Engineer: The target is the transcription antitermination protein NusB from Gammaproteobacteria: MKPSERRKARRLAVQAIYSWQLSQNKVADVEHEFLTEQNTDGVDVAYFRELLTGVASKTSQIDELLKPHLDRKFEEVSPVEKAIVRLATYELTFRKDVPFKVAINEGIELAKAFGAEDSHKFVNGLLDKLVKHK

The starting nanobody, numbered sequentially along its chain, is: QVQLVESGGGLVQAGGSLRLSCAASGSISGIFAMGWYRQAPGKQRELVAAILSNGNTHYADSVKGRFTISRDNAKNTVYLQMNSLKPGDTAVYYCNLVTNPGLLMREYWGQGTQVTVSS

Predicted structure:
């Protein structure tokens, strides 16, 4: 699997997680919608599916891991930032084949690419706290 | 730069209606979602309604059947029709815009417009 295809899979997965967070639809319906409506050229589709379904199935665990380290209430975290930190925490916690430095760096890059202007600082601070408290 | 301007808020009696508007201006590329959030005194900001670029809409359970979100793509404007208003709908309503040019998501917020529902 190529690193560039995994990076595109993460970018697409953040969008799908954001959509899933808004909807009451099953994650499988969101997955199907994204794979049929979005351009998946150069995307590691298996990794996209793993990230989306993994975050959805582990959301309660992920949120409990995040809450002690937040500098604000979880409800005050923007919807885009929430999707990013959930994905990054999933990789950090449940993807044994992803080194923790890679999971942190990819989370920061997602925040730079997808979030509000200062989101990468928020994401970096949060993930750094999460790793240090293992 | 992107600017969001909300309008249409005000004071209304319970059971009444209001229509909020949010116009997005500036260098806008790749609208992915537009929506409305609200924050009442002493409460957390919460999603009210969102409309995605594919036309799919999402509503908080507390407003389903009473509120309708719609969009005018030509004007980059999102609307919230609020019917059967209740005192519990009193809040500052914030417009939210998410763009994704080239898979690069950006998020923007308006300054908010006050909605007050009297009994």
């Amino acid at each position: 699997m190529k690193p560039s295809e995994r990076r595109k899979a993460r970018r697409l997965a953040v969008q799908a997680i954001y959509s899933w967070q808004l909807s009451q639809n099953k994650v499988a319906d969101v997955e199907h919608e994204f794979l049929t409506e979005q351009n998946t050229d150069g995307v590691d589709v298996a990794y996209f599916r793993e990230l989306l379904t993994g975050v959805a199935s582990k959301t309660s665990q992920i949120d409990e891991l995040l809450k002690p380290h937040l500098d604000r209430k979880f409800e005050e975290v923007s919807p885009v930032e929430k999707a990013i930190v959930r994905l990054a925490t999933y990789e950090l916690t449940f993807r044994k084949d992803v080194p923790f430095k890679v999971a942190i760096n990819e989370g920061i890059e997602l925040a730079k690419a997808f979030g509000a202007e200062d989101s990468h600082k928020f994401v970096n601070g949060l993930l750094d706290k999460l790793v240090k408290h293992k | 730069q992107v600017q969001l301007v909300e309008s249409g808020g005000g004071l209304v009696q319970a059971g009444g209606s209001l229509r909020l508007s949010c116009a997005a201006s500036g260098s806008i590329s790749g609208i992915f979602a537009m929506g409305w959030y609200r924050q009442a005194p002493g409460k957390q900001r919460e999603l009210v309604a969102a409309i995605l670029s594919n036309g799919n809409t999402h509503y908080a359970d507390s407003v389903k059947g009473r509120f309708t979100i719609s969009r005018d793509n030509a004007k980059n404007t999102v609307y919230l029709q609020m019917n059967s208003l209740k005192p519990g709908d009193t809040a500052v309503y914030y417009c939210n815009l998410v763009t994704n040019p080239g898979l690069l998501m950006r998020e923007y917020w308006g300054q908010g417009t006050q909605v007050t529902v009297s009994s």

Analyst: All structures and outcomes here are computed predictions, not experimental measurements.

Engineer: What does F32L do? This CDR1 phenylalanine rests against the target's Q15 and Y18.

Analyst: Predicted affinity rises, and the mutant becomes the template. Leucine keeps both partners, while the binder's L52 gains contact with target S19 and L22. The smaller side chain may let the nanobody settle differently against that helix.

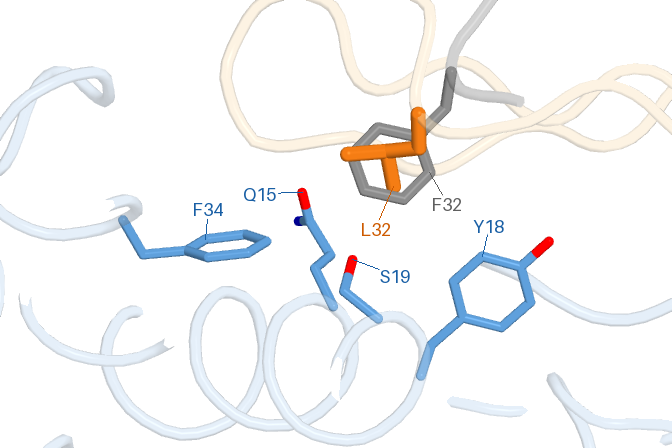
F32L beside target Q15, Y18, S19 and F34, with the old side chain gray, the new one orange and target residues blue. Only one of the repeated predictions is pictured each time, with dashes for its possible hydrogen bonds; the text follows the consensus of the predictions, so the two can differ.

Engineer: What about L52W with L103F? In CDR2, L52 touches target S19, L22 and S23; in CDR3, L103's backbone hydrogen-bonds to target Q15.

Analyst: The mutant scores far below the template. It has no reliable pose, so crowding by either ring is only a guess.

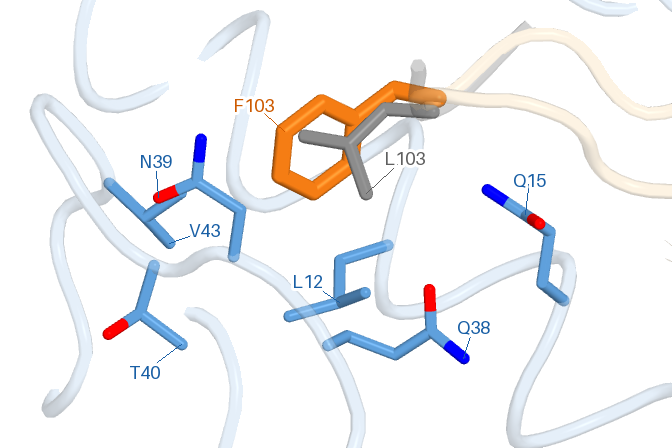
L103F near target L12, Q15, Q38 and V43.

Engineer: And N56S with L104Q? CDR2's N56 touches target S23 and hydrogen-bonds to N25, while L104 grazes Q15, A113 and F114.

Analyst: This is more likely to bind, by the model, and becomes the template. S56 keeps only S23, but Q104 hydrogen-bonds to target R11 and the A113 backbone. A polar residue may suit 104 better, though neither mutation is isolated.

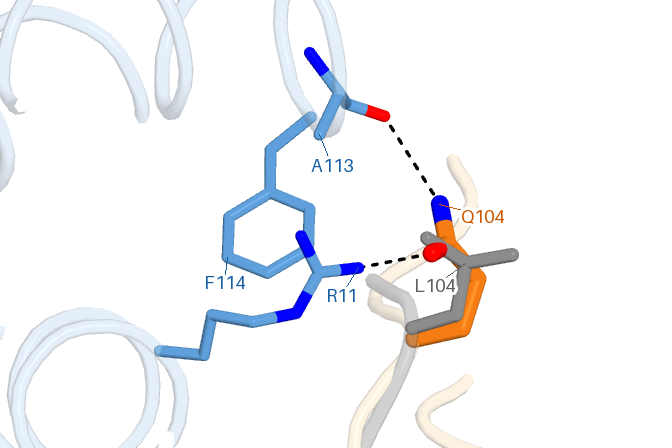
L104Q with target R11, A113 and F114.

Engineer: Next is A50L with L103V. A50 skims target L22; L103 lies against K8 and L12, its backbone bonding to R11 and Q15.

Analyst: Predicted affinity falls sharply. L50 reaches L22, but V103 makes only glancing contacts and Q104 loses its hydrogen bonds. Valine may be too short to anchor the loop.

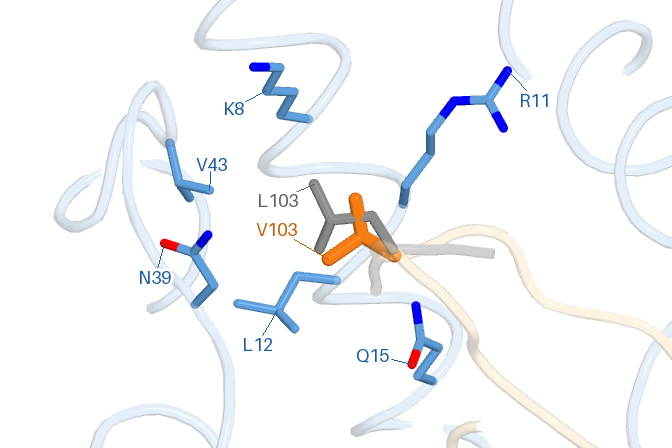
L103V among target K8, R11, L12, Q15, N39 and V43.

Engineer: Suppose L32F comes with S56F? L32 now leans on target Y18, and S56 on S23.

Analyst: The pair is predicted to be very harmful. F32 touches target Q15, Y18 and F34, and F56 moves to N25, but the binder's V98 loses Y18 and Q104 its bond to A113. The rings may displace CDR3.

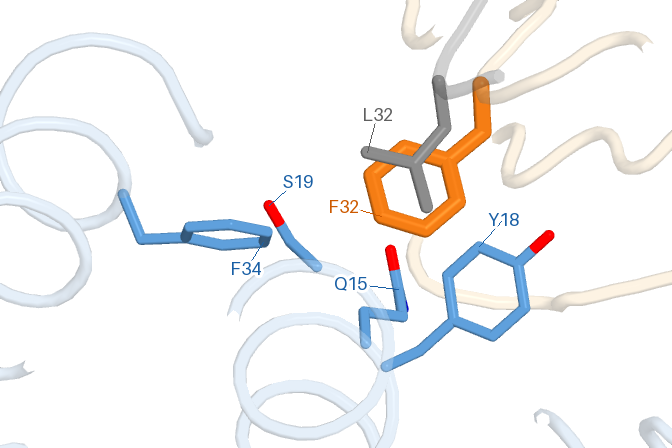
L32F against target Q15, Y18, S19 and F34.

Engineer: How about A50M and G102S? A50 brushes target L22, and G102 brushes Q15 and Q38.

Analyst: That scores well below the template. M50 meets L22, but S102 finds no stable partner and Q104 again loses target A113. Position 50 may lack room, or the loop may need glycine's flexibility.

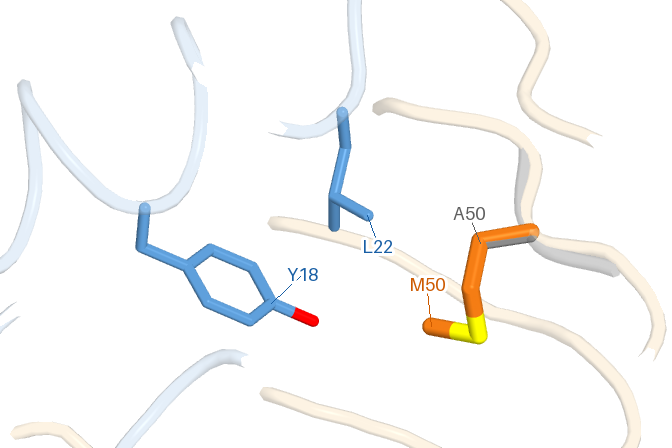
A50M beside target Y18 and L22.

Engineer: What if L32F accompanies E107W? L32 contacts target Y18, and E107, late in CDR3, hardly reaches V80.

Analyst: By the model, binding is much less likely, and no dependable pose emerges. Leucine already outscores phenylalanine at 32, but tryptophan's share is unknown.

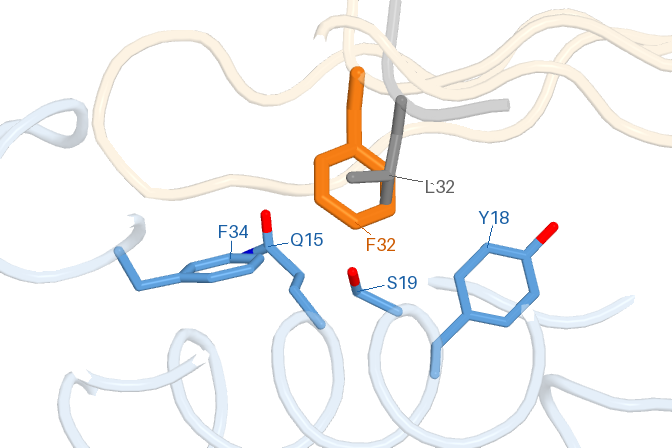
L32F near target Q15, Y18, S19 and F34.

Engineer: And N54L with L103W? CDR2's N54 lightly touches target N25 and E33; L103 holds K8 and L12, with backbone bonds to R11 and Q15.

Analyst: Predicted affinity drops steeply. L54 puts a nonpolar group against acidic E33. W103 keeps L12 but shifts toward target N39, T40 and V43, and its backbone bonds vanish along with Q104's hydrogen bonds. The large ring may pull the loop out of place.

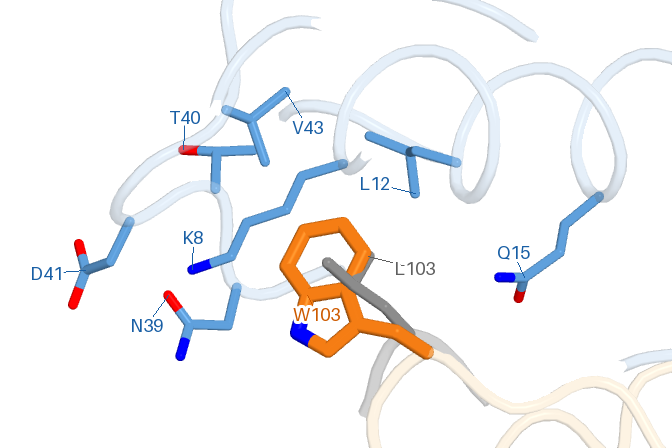
L103W with target K8, L12, Q15, N39, T40 and V43.

Engineer: What happens with N100Y and M105Q in CDR3? N100 hydrogen-bonds to target Q15, and M105 nestles among Q15, Y18, V80 and F114.

Analyst: The mutant scores far lower, with its placement uncertain. Plausibly tyrosine cannot reproduce the short amide's bond, and glutamine is too polar for that largely hydrophobic pocket.

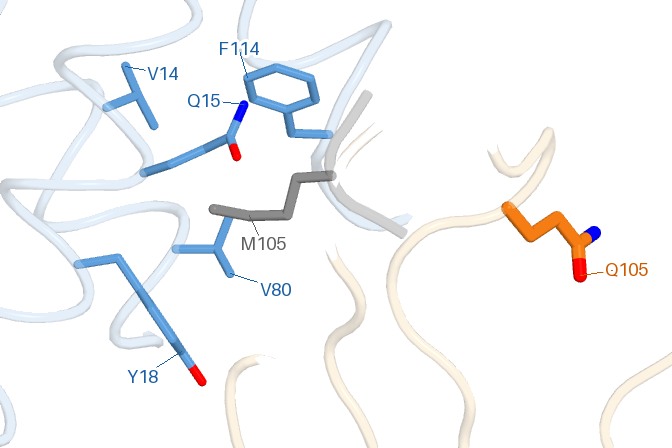
M105Q, overlaid on the template's pose, with target V14, Q15, Y18, V80 and F114.

Engineer: Then L32V with E107N? L32 sits on target Y18, and E107 at the edge of V80.

Analyst: Together they are predicted to be strongly harmful. V32 retains Y18, and N107 grazes V80 and F114. Framework Q44 trades target E76 for a bond to R72, while L103 loses its bond to Q15 and Q104 its bond to R11, suggesting the whole binder shifts.

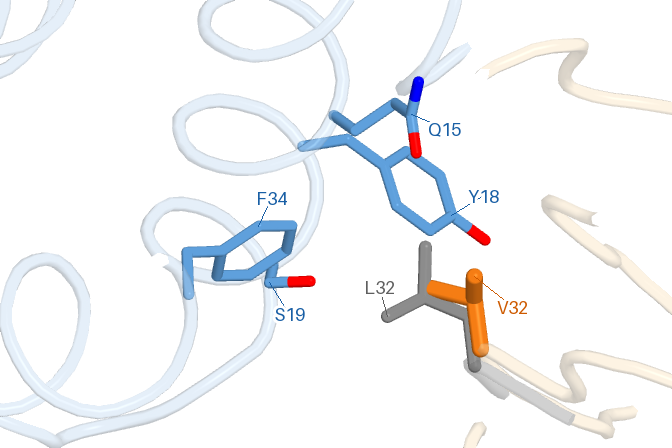
L32V beside target Q15, Y18, S19 and F34.

Engineer: What about M105F alone, in the pocket of target Q15, Y18, V80 and F114?

Analyst: Predicted affinity falls. Phenylalanine keeps those partners, but L103's bond to Q15 and Q104's bonds disappear. A rigid ring probably disturbs the neighbouring loop where flexible methionine fits.

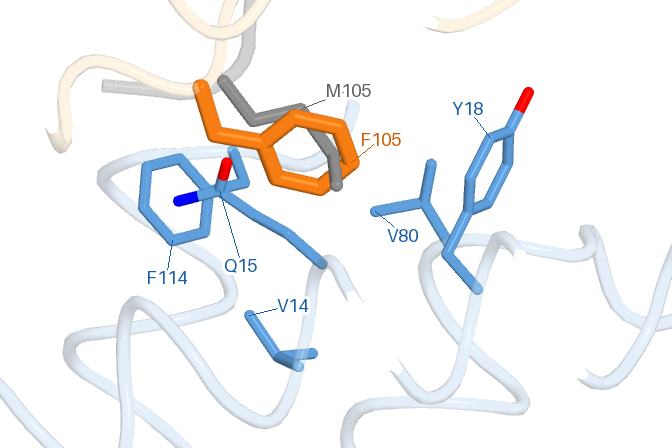
M105F among target V14, Q15, Y18, V80 and F114.

Engineer: How do L32I and G102P fare? L32 contacts target Y18; G102 skims Q15 and Q38.

Analyst: They score far below the template. I32 keeps Y18, and P102 just brushes Q38. The binder's L52 loses S19, and the bonds from L103 to Q15 and Q104 to R11 break. Proline may restrict the loop's turn.

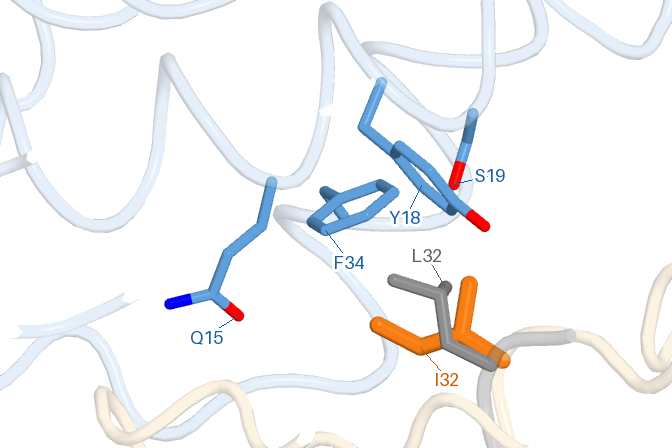
L32I with target Q15, Y18, S19 and F34.

Engineer: And N100F with G102I? N100 has its hydrogen bond to target Q15, and G102 its faint contacts with Q15 and Q38.

Analyst: The model makes binding far less likely. F100 rests on Q15 without that bond, I102 has no lasting contact, and Q104's bonds are lost. This stretch seems to prefer small or polar residues.

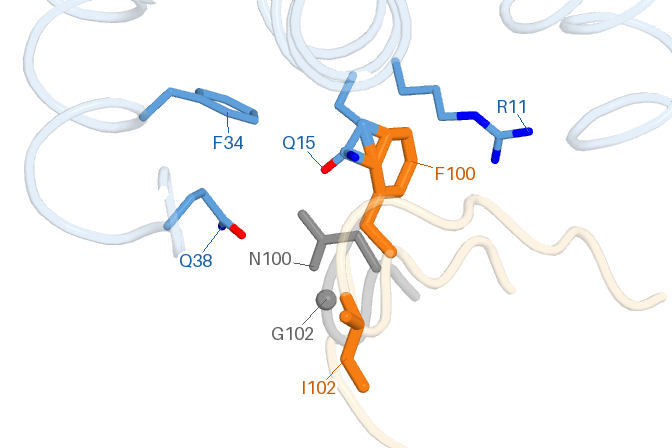
N100F and G102I near target R11, Q15, F34 and Q38.

Engineer: What does L32I do by itself, replacing the leucine on target Y18?

Analyst: It is predicted to be harmful, though less so than with G102P. I32 touches Q15 and Y18, yet L103 loses its bond to Q15 and Q104 its bond to A113. Branching next to the backbone may fit poorly here, which would also apply to valine.

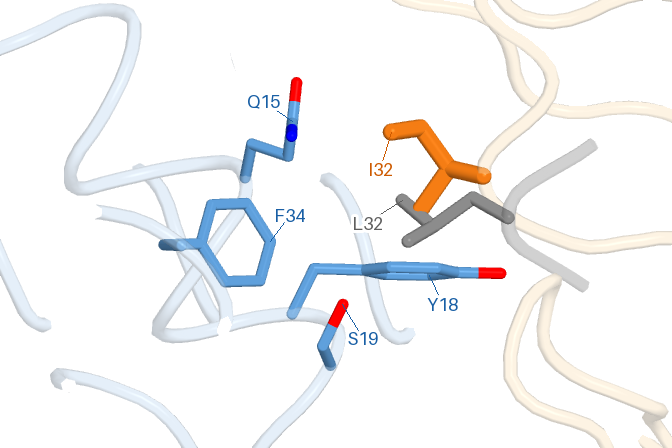
L32I against target Q15, Y18, S19 and F34.

Engineer: What about S56N with Q104S? S56 touches target S23, and Q104 bonds to R11 and the A113 backbone.

Analyst: Predicted affinity rises, making this the template. N56 regains its bond to target N25. S104 gives up glutamine's bonds, but its backbone and G102's now bond to Q15 in place of L103's, and L103 reaches V43. Serine may let the loop sit closer, though the restored asparagine could contribute too.

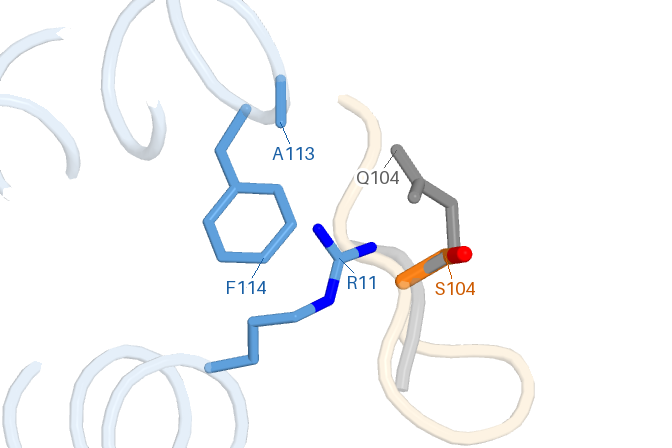
Q104S near target R11, A113 and F114.

Engineer: And L52G with L103F? L52 covers target S19, L22 and S23; L103 touches K8, R11, L12 and V43, its backbone bonding to R11.

Analyst: The mutant scores far below the template and has no trustworthy pose. Glycine removes a hydrophobic contact surface, and phenylalanine may overfill its site, but the effects cannot be separated.

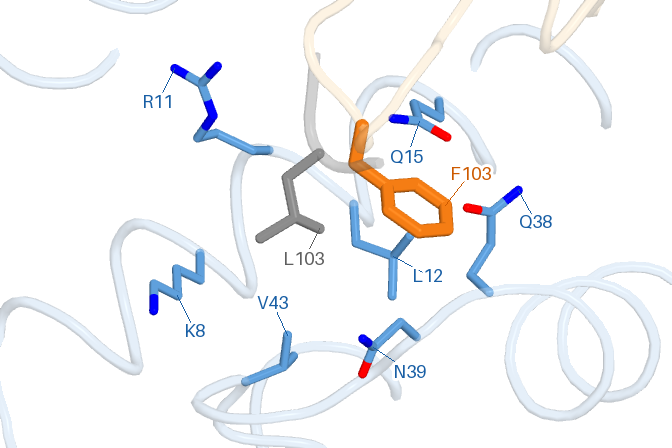
L103F, superimposed on the template's pose, among target K8, R11, L12, Q15 and V43.

Engineer: Which design is best overall?

Analyst: The one carrying F32L and L104S, with N56 restored. It scores far above the start, and its interface is confidently predicted: QVQLVESGGGLVQAGGSLRLSCAASGSISGILAMGWYRQAPGKQRELVAAILSNGNTHYADSVKGRFTISRDNAKNTVYLQMNSLKPGDTAVYYCNLVTNPGLSMREYWGQGTQVTVSS

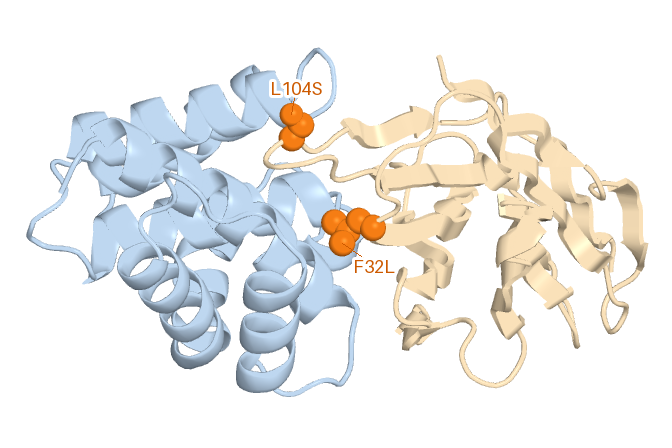
The final complex, target pale blue and binder pale orange, with side chains that differ from the start as orange spheres.

Engineer: What does this target want from a binder?

Analyst: The predictions favor a close fit around target Q15 and Y18: leucine at binder position 32, flexible methionine at 105, and A33 and V98 against Y18. They favor hydrogen bonds to Q15 from N100 and the backbones of G102 and a small, polar S104, with L103 against target K8, R11, L12 and V43. In CDR2, L52 covers target S19, L22 and S23, while N54 and N56 bond to E33 and N25. Framework Y37 and Q44 meet target P79 and E76.

The predictions disfavor phenylalanine or isoleucine at 32 and phenylalanine at 105. Enlarging A50 or G102, or replacing L52, N54, N100, L103 or E107, also looks risky, although that evidence comes only from paired mutations.